# Antibody mutations against a RimI-like acetylase

The target is a RimI-like enzyme from Pseudomonadota, related to the acetylase of ribosomal protein S18. The binder is an antibody Fv.

Target sequence: MTVRRLLPADAEAYRALMLEGYTRHPDAFTSTAAEREALPLSWWQKRLDASPTADQVVFGAFEGDALVGAAGLQFQAREKARHKADLFGMYVAPSARGGGHGQKLVDVLLDEAAAREGVRIVQLTVTEGNAAAQTLYERCGFKPFGVEPYAVALGDAYLSKVHMWCAVAALD

Starting design: VH: QVQLVQSGAEVKKPGASVKVSCKAFGYTFTKYRMHWVRQAPGQGLEWVGWIGAFRGFTNYAQKFQGRVTMTRDTSISTAYMELSRLRSDDTAVYYCARGRTPSPFEEALAYWGQGTMVTVSS VL: DIQMTQSPSSVSASVGDRVTIACRASQSINNFLNWYQQRPGKAPQLLIYAASNLQSGVPSRFSGSGSGTDFTLTINSLQPEDFATYYCQQSFTLTYTFGGGTKLEIK

Co-folded model of the target and the binder:
């Protein structure tokens, strides 16, 4: 298993992996597979932009040449929020689960956040009741700080999200 | 000035363990990964692994998985590499090295320790 | 793992010569290729990062080029202090690998 930053050349594999995730776990993502499938490849390439002005980074986990997991960080552009980053788009394919890919992706993203000048915390959301994901994030040092009611519409029902955070720098 | 200072030479028997230290100076220790690279006598450079900046997670070359443990003590800005079940072909100079930048992306090893000779002889 | 193949394994050259050293990756690594110089008995020193950028303090007679799978290190007007072993290294994945090295000898 290897981990590396995804680049625009990885856009087709990244798109395929994430569409699989949206389809398998509609409760875990705010975007639908249909919404994201309609987007051109250029939209996916832009998400993986490695330019100095890019406000996000996505890492992939590989088994051989196959992309089997991904997760990203979104850095905040607004001056009053630049101390924060958001972890997003976490997915590991079922065939690769139990191999530590999720843990390694989160660990490398926390290292990247800690390396960024001025970033002090990372935040994320996880669907309430997703014990596996919440346990993983707690193991990585995330703590819950709130529950967002009516966070996601799923059919005629609404799901709550647990908001979690982790310090990546000294908080004084 | 960035400086990495390693512990002294070690002589070990096969089957033993060795723990090499690398004390860091001149930068914020918790902002950068620490790499370990070895070189057997007359041979090329071989990457052993790295320990992460924030949580100290580790990533090892497959060859060393199960025998190497990298740790750190952030209170004294020191990284450690322990290699267990030593064999004669583990005889090498072991270097610690730090990347040019804090990001794991595009990392090049700009700063090197002086090296620690580990000799494994029966 | 990404294999890095260097050629030649050794080269003899004279002061003032132009020398090129090749490095090939087993798959595309974009420009995530670094070059190091190692003098006998010394730790390696970074020369070139991201295929073509000179590290601070490195003389301008050193240059790097290439992308994808094929890379070169060039030394223009070889100096006595340049007789050393040179290594390439990929940083495309978080599991780094070095080439086998090229020993540059004085003749």
């Amino acid at each position: 298993m290897t981990v590396r930053r995804l680049l625009p050349a990885d856009a087709e594999a990244y798109r395929a992996l994430m569409l699989e995730g949206y389809t398998r776990h509609p409760d875990a993502f705010t975007s639908t597979a249909a919404e994201r499938e309609a987007l051109p490849l250029s939209w996916w390439q832009k998400r993986l932009d490695a330019s100095p002005t890019a406000d996000q980074v996505v890492f992939g986990a590989f088994e051989g040449d196959a992309l089997v997991g991904a997760a990203g960080l979104q850095f905040q552009a607004r001056e009053k929020a630049r101390h924060k980053a958001d972890l997003f788009g976490m997915y590991v394919a079922p065939s690769a689960r139990g191999g530590g890919h999720g843990q390694k992706l989160v660990d490398v993203l926390l290292d990247e956040a800690a390396a960024r000048e001025g970033v002090r915390i990372v935040q994320l959301t996880v669907t309430e009741g997703n014990a596996a994901a919440q346990t993983l994030y707690e193991r990585c040092g995330f703590k819950p700080f709130g529950v967002e009611p009516y966070a996601v519409a799923l059919g005629d029902a609404y799901l709550s999200k647990v908001h979690m955070w982790c310090a990546v720098a000294a908080l004084d | 000035q960035v400086q990495l200072v390693q512990s002294g030479a070690e002589v070990k028997k096969p089957g033993a363990s060795v723990k090499v230290s690398c004390k860091a100076f001149g930068y914020t220790f918790t902002k950068y990964r620490m790499h370990w690279v070895r070189q057997a006598p007359g041979q090329g450079l071989e990457w052993v692994g790295w320990i992460g900046a924030f949580r100290g997670f580790t990533n090892y070359a497959q060859k060393f998985q199960g025998r190497v443990t990298m740790t750190r003590d952030t209170s004294i800005s020191t990284a450690y590499m322990e290699l267990s079940r030593l064999r004669s072909d583990d005889t090498a100079v072991y270097y610690c090295a730090r990347g040019r930048t804090p990001s794991p992306f595009e990392e090049a090893l700009a700063y090197w320790g002086q090296g620690t000779m580990v000799t494994v002889s029966s | 793992d990404i294999q890095m193949t260097q050629s030649p394994s050794s080269v003899s050259a004279s002061v003032g010569d132009r020398v090129t050293i090749a490095c090939r990756a087993s798959q595309s690594i974009n420009n995530f290729l670094n070059w190091y110089q190692q003098r006998p008995g010394k730790a390696p020193q970074l020369l070139i990062y991201a295929a073509s950028n000179l590290q601070s303090g490195v003389p301008s007679r050193f240059s790097g080029s290439g992308s994808g799978t094929d890379f070169t290190l060039t030394i223009n007007s070889l100096q006595p202090e340049d007789f050393a072993t040179y290594y390439c290294q990929q940083s495309f994945t978080l599991t780094y690998t070095f080439g086998g090295g090229t020993k540059l000898e004085i003749k």

The site spans a helical stretch from Lys104 to Ala115, the N-terminal strand, and neighbouring segments around Pro52, Cys140 and Val168. Antibody residues carry H: (heavy) or L: (light) and are numbered sequentially along each chain; target residues have no prefix. All interfaces here are modelled, and their binding effects are predicted rather than measured. Each mutant is built on, and compared with, the best design so far.

## 1. H:Pro104 to Ser, H:Glu107 to Asp

Changing H:Pro104 to Ser and H:Glu107 to Asp in CDR-H3 is predicted to be beneficial. The proline rests against Val108 and Glu112, whereas serine hydrogen-bonds to Glu112 through both backbone and side chain. Position H:107 has no steady contact either way, so serine is the likelier contributor, though it is not isolated. Both mutations carry forward.

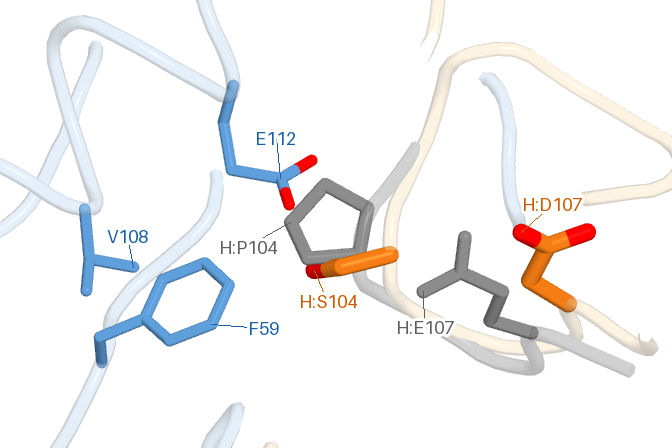
H:Pro104 to Ser and H:Glu107 to Asp (old side chains gray, new orange), with target Phe59, Val108 and Glu112 (blue). Here and below, any dashes link polar atoms that lie close in one sampled model; the description keeps to bonds found in a majority of the models.

## 2. H:Ala53 to Asn, L:Asn30 to Leu

H:Ala53 to Asn with L:Asn30 to Leu is predicted to be strongly deleterious. The new CDR-H2 asparagine adds a hydrogen bond to the Asp111 backbone, and the CDR-L1 leucine preserves contact with Leu7. H:Ser103 loses its bond to Glu112, but the contacts hardly explain so large a drop.

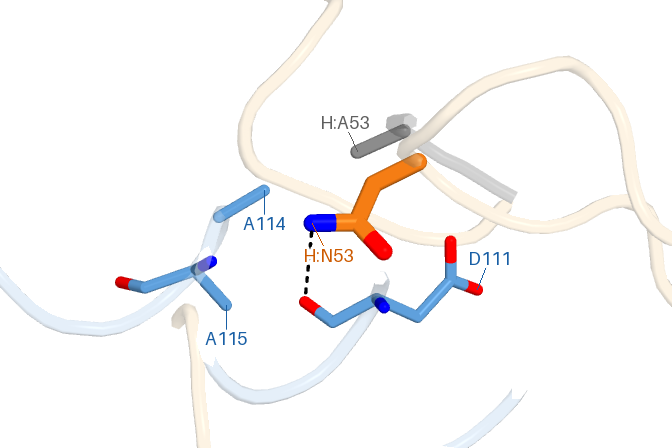
H:Ala53 to Asn, with Asp111, Ala114 and Ala115.

## 3. H:Ser104 to Ala, L:Thr95 to Pro

A strongly deleterious effect is predicted for H:Ser104 to Ala plus L:Thr95 to Pro. The complex cannot be modelled reliably, so the new contacts are unknown. Alanine lacks the hydroxyl that bonds to Glu112, and proline might distort CDR-L3 beside H-bonded backbones at L:Leu94 and Val3. Either could be responsible.

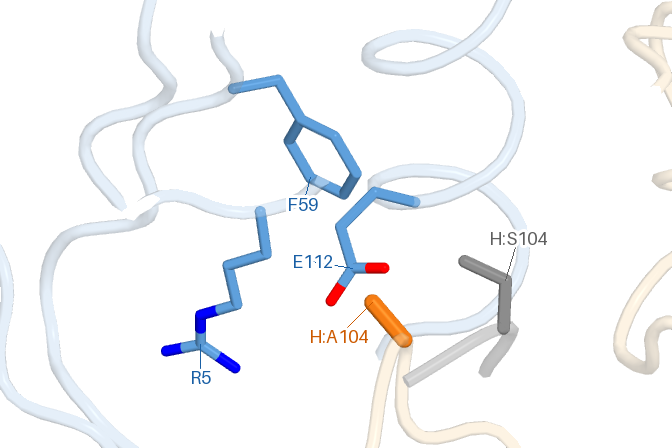
H:Ser104 to Ala, with Arg5, Phe59 and Glu112.

## 4. H:Phe57 to Val, H:Phe105 to Arg

Together, H:Phe57 to Val and H:Phe105 to Arg are predicted to be strongly deleterious. The positions still touch Asp107 and Arg5 respectively, but hydrogen bonds from H:Phe54 to Asp111 and H:Ser103 to Glu112 disappear. Lost aromatic surface, or a positive charge beside Arg5, may be the cause.

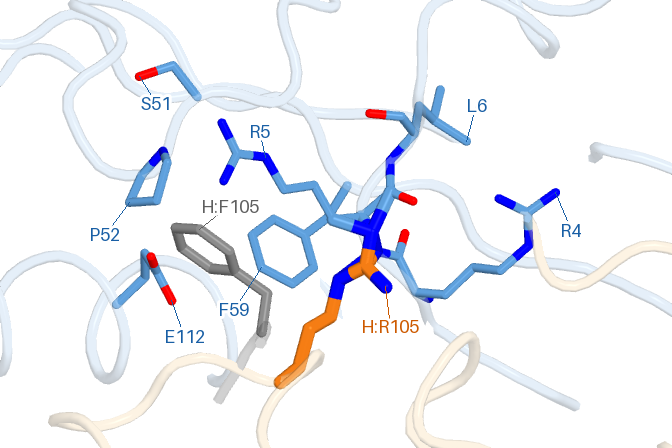
H:Phe105 to Arg, with Arg5, Ser51, Pro52 and Phe59.

## 5. H:Ala53 to Arg

H:Ala53 to Arg alone is predicted to be beneficial and carries forward. Alanine offers only a backbone hydrogen bond to Asp111. Arginine keeps it, adds a salt bridge to Asp111 and lies against Ala114 and Ala115. A long, positive side chain appears to suit this acidic helix, outweighing contacts lost by H:Phe54 and H:Pro102.

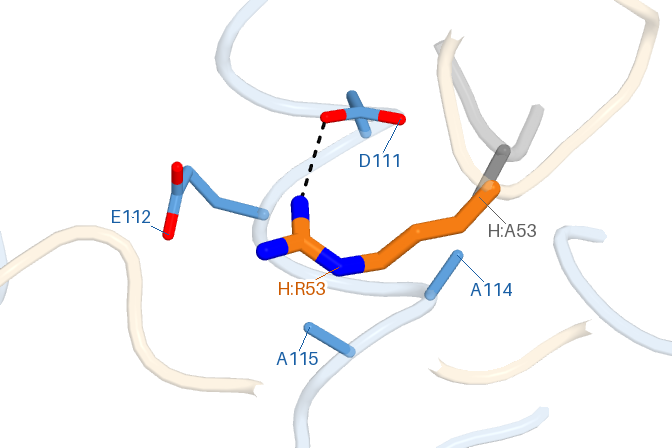
H:Ala53 to Arg, with Asp111, Glu112, Ala114 and Ala115.

## 6. H:Arg33 to Tyr, H:Phe57 to Ala

The mutant combining H:Arg33 to Tyr and H:Phe57 to Ala is predicted to be strongly deleterious. In CDR-H1, tyrosine replaces salt bridges to Asp111 and Glu112 with a hydrogen bond and packing at Asp111. Alanine reaches Asp107 but no longer Asp111, and H:Arg53 loses its bonds to Asp111 too. The blame cannot be assigned to either mutation.

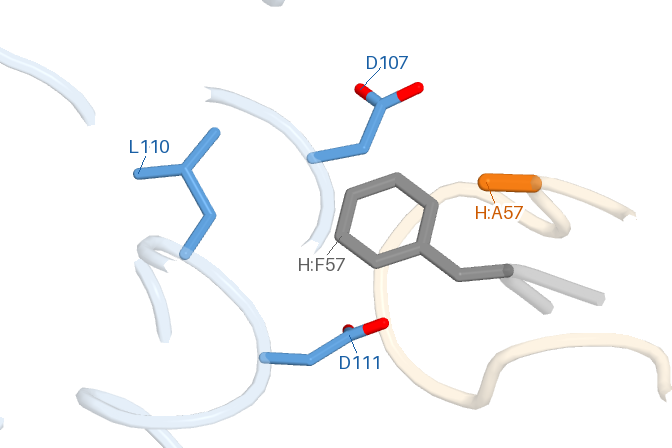
H:Phe57 to Ala, with Asp107, Leu110 and Asp111.

## 7. H:Gly52 to Leu, H:Asp107 to Ser

For H:Gly52 to Leu with H:Asp107 to Ser, the prediction is strongly deleterious. The CDR-H2 glycine only grazes Asp111; leucine presses against it, and H:Phe57 loses contact there. Position H:107 still has no steady partner, so crowding at H:52 is a plausible explanation.

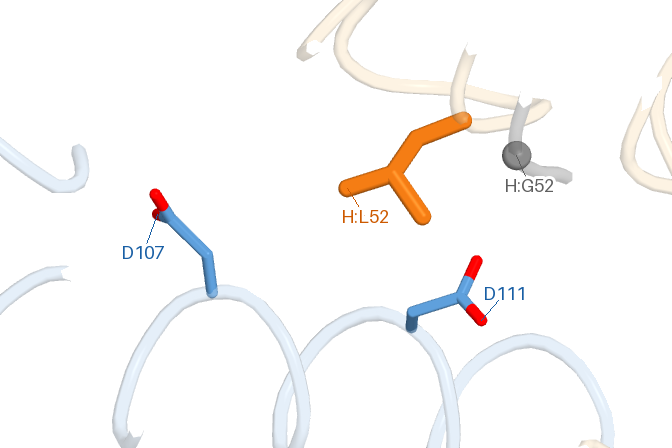
H:Gly52 to Leu, with target Asp107 and Asp111.

## 8. H:Phe54 to Tyr, H:Ser104 to Phe

H:Phe54 to Tyr plus H:Ser104 to Phe is predicted to be neutral and is not kept. Tyrosine retains Val168, trades Ala167 for Leu110 and hydrogen-bonds to the Cys140 backbone. Phenylalanine sits against Phe59, Val108 and Glu112, bonding to Glu112 only through its backbone. These gains may offset losses, including H:Arg33's salt bridge to Glu112.

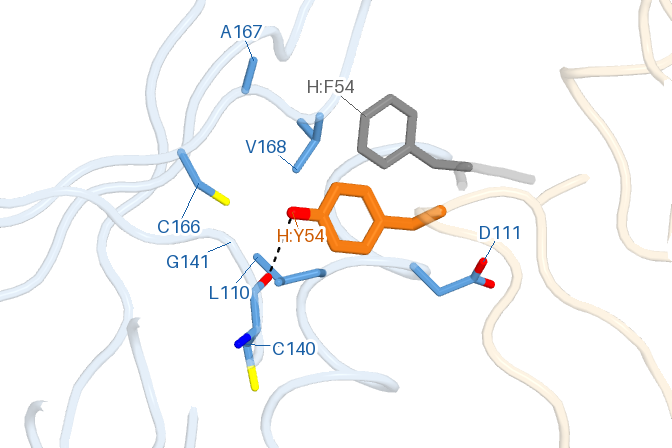
H:Phe54 to Tyr, with Leu110, Cys140, Ala167 and Val168.

## 9. H:Arg53 to Lys, H:Asn59 to Ser

Mutating H:Arg53 to Lys and H:Asn59 to Ser is predicted to be deleterious. Lysine forms salt bridges with Asp111 and Glu112 but gives up Ala114. The shorter serine loses asparagine's hydrogen bond to Lys104. Extra charge pairing apparently does not compensate, though the mutations' separate effects are unknown.

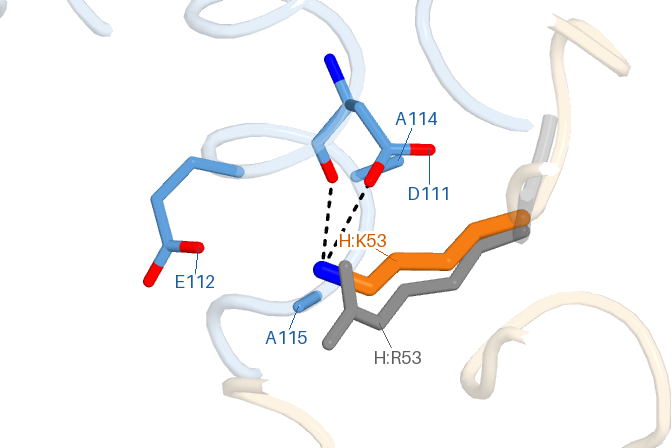
H:Arg53 to Lys, with Asp111, Glu112, Ala114 and Ala115.

## 10. H:Ser104 to Leu

On its own, H:Ser104 to Leu is predicted to be deleterious. Leucine reaches Phe59 and makes a backbone hydrogen bond to Glu112, but that glutamate loses the serine hydroxyl and its salt bridge with H:Arg33. Hydrophobic bulk alone seems a poor exchange for the small polar side chain.

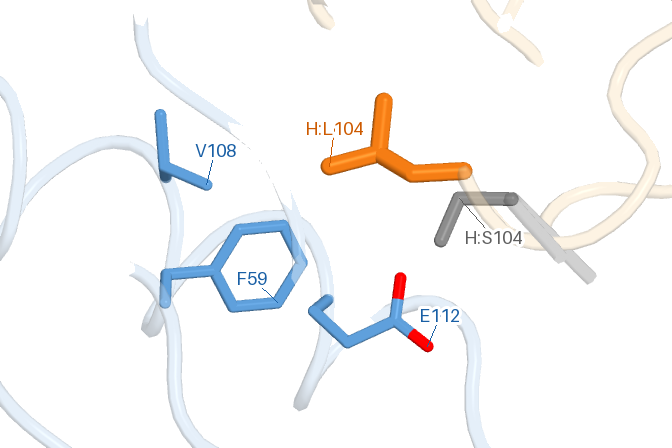
H:Ser104 to Leu, with Phe59, Val108 and Glu112.

## 11. H:Gly52 to Asn

The single mutation H:Gly52 to Asn is predicted to be strongly deleterious. Asparagine gains a hydrogen bond to Asp111, yet H:Arg53 loses its backbone bond there, H:Phe57 its Asp111 contact and H:Arg33 its Glu112 salt bridge. As with leucine, a side chain here seems to disrupt its neighbours.

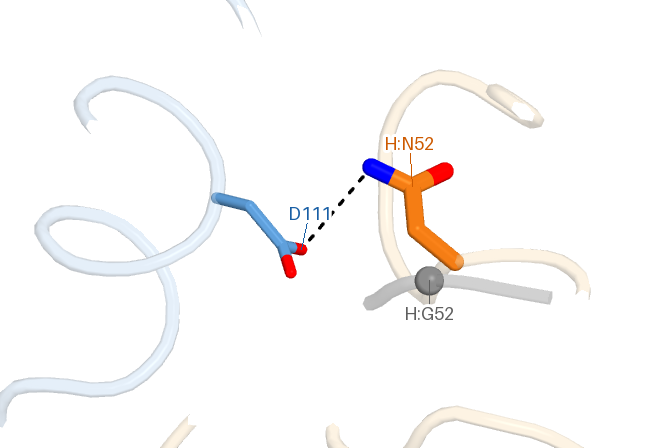
H:Gly52 to Asn, with Asp111.

## 12. H:Arg33 to Ala, H:Glu106 to Gln

A neutral effect is predicted for H:Arg33 to Ala with H:Glu106 to Gln, and neither is kept. Alanine forfeits the salt bridges to Asp111 and Glu112, while glutamine just brushes Arg5. H:Phe54 leaves Ala167 but gains Leu110, Cys166 and a backbone bond to Asp111. The bridges may be dispensable, or their loss compensated.

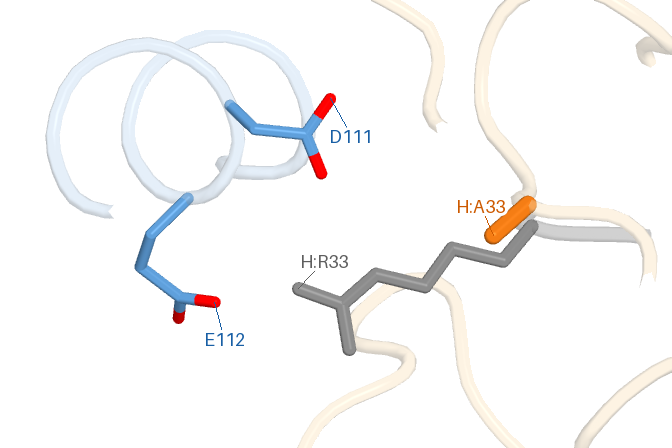
H:Arg33 to Ala, with Asp111 and Glu112.

## 13. H:Phe54 to Ser, H:Ser103 to Lys

H:Phe54 to Ser and H:Ser103 to Lys are jointly predicted to be neutral. Serine exchanges ring packing against Ala167 and Val168 for a hydrogen bond to the Val168 backbone, perhaps an even trade. Lysine at H:103 loses only a marginal contact with Pro52. The best design so far stands.

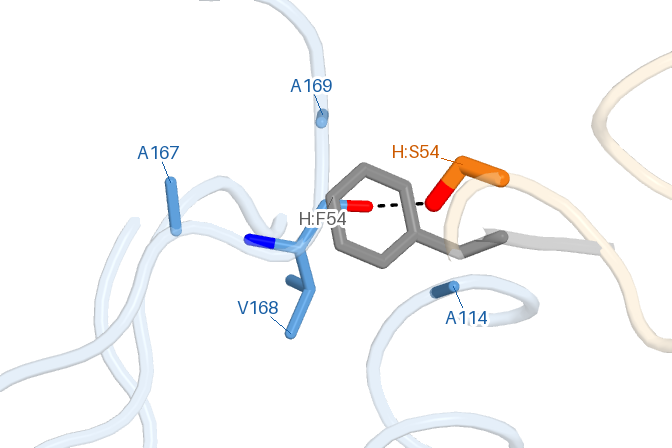
H:Phe54 to Ser, with Ala114, Ala167, Val168 and Ala169.

## 14. H:Trp50 to Lys, H:Ser104 to Met

Pairing H:Trp50 to Lys with H:Ser104 to Met is predicted to be deleterious. Lysine drops tryptophan's faint contact with Asp111, and H:Asn59 loses its bond to Lys104. Methionine meets Phe59 and Val108 but, like leucine, bonds to Glu112 only by its backbone. Both mutations may contribute.

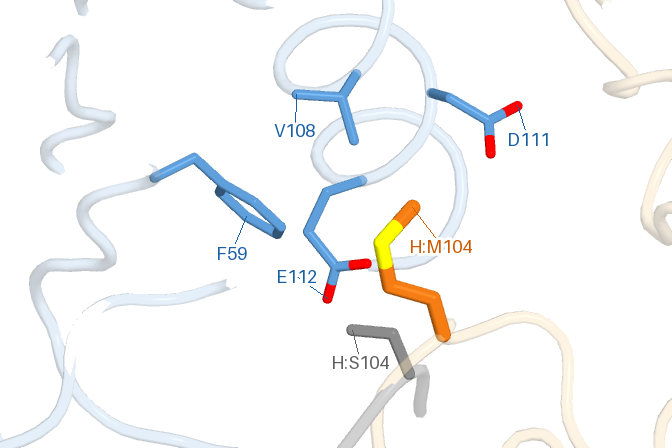
H:Ser104 to Met, with Phe59, Val108, Asp111 and Glu112.

## 15. H:Arg53 to Ala, L:Asn30 to Asp

H:Arg53 to Ala combined with L:Asn30 to Asp is predicted to be strongly deleterious. Alanine gives up the Asp111 salt bridge and the contacts with Ala114 and Ala115, reversing mutant 5. Aspartate still touches Leu7, where a charge against a nonpolar side chain may add to the cost.

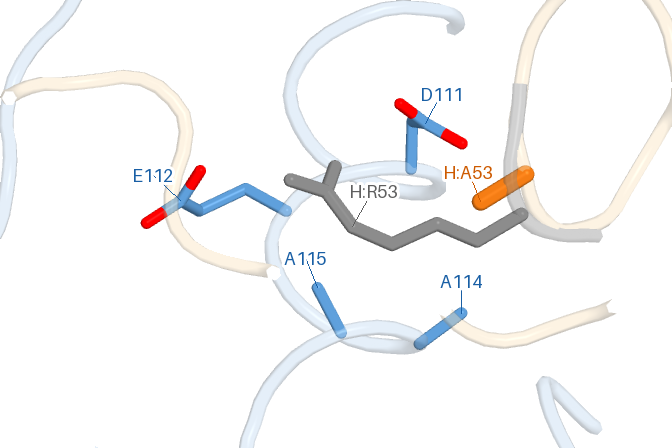
H:Arg53 to Ala, with Asp111, Glu112, Ala114 and Ala115.

## 16. H:Phe29 to Leu, H:Glu106 to Tyr

Changing H:Phe29 to Leu and H:Glu106 to Tyr is predicted to be beneficial, and both are kept. Neither position, in CDR-H1 and CDR-H3 respectively, contacts the target steadily before or after. H:Phe105 gains Ser51 while H:Phe57 loses Asp111. These contacts leave the gain unexplained; altered loop shape is one possibility.

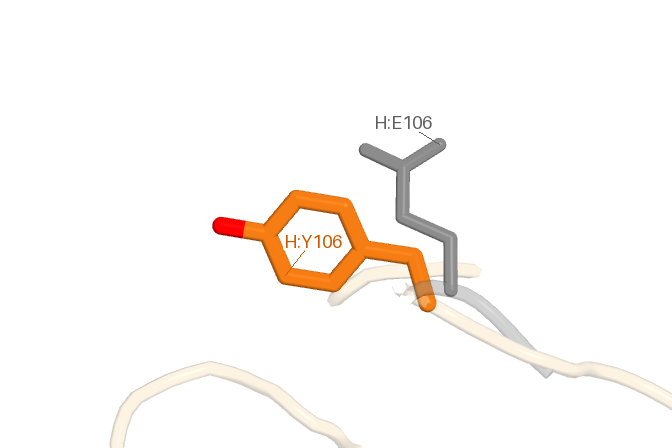
H:Glu106 to Tyr, with no target residue near enough to draw.

## The final design and what the target favors

Mutant 16 is best overall and is predicted to bind far better than the start. It carries H:Phe29 to Leu, H:Ala53 to Arg, H:Pro104 to Ser, H:Glu106 to Tyr and H:Glu107 to Asp.

Final design: VH: QVQLVQSGAEVKKPGASVKVSCKAFGYTLTKYRMHWVRQAPGQGLEWVGWIGRFRGFTNYAQKFQGRVTMTRDTSISTAYMELSRLRSDDTAVYYCARGRTPSSFYDALAYWGQGTMVTVSS VL: DIQMTQSPSSVSASVGDRVTIACRASQSINNFLNWYQQRPGKAPQLLIYAASNLQSGVPSRFSGSGSGTDFTLTINSLQPEDFATYYCQQSFTLTYTFGGGTKLEIK

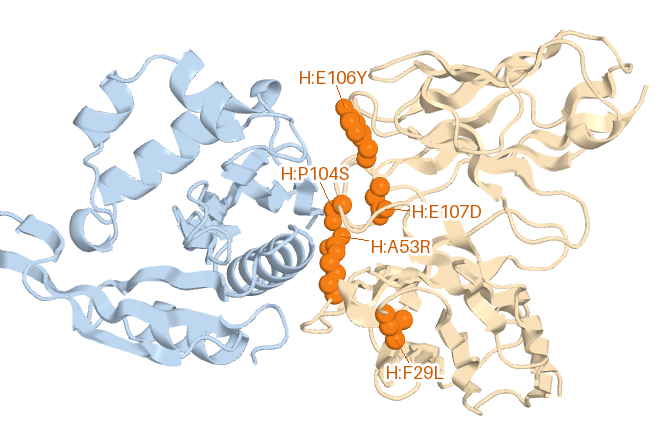
The final complex, with the target pale blue, the binder pale orange and side chains changed from the start as orange spheres.

The predictions favor engaging the helix's acidic pair: arginine at H:53 for Asp111, serine at H:104 for Glu112, and glycine at H:52 to leave room. Around them, the final model retains aromatic rings at H:57 (against Asp107 and Leu110) and H:105 (against Arg5 and the Pro52 loop), with H:Asn59 bonding to Lys104. The light chain covers Val3, Arg4 and Leu7. Positions H:33 and H:54 also make contacts but tolerate some substitutions, at least in paired mutants.

The predictions argue against added bulk at H:52 and large aliphatic residues at H:104. With less certainty, because the mutations come in pairs, they also disfavor losing the rings at H:57 and H:105, replacing L:Asn30, or placing proline at L:95.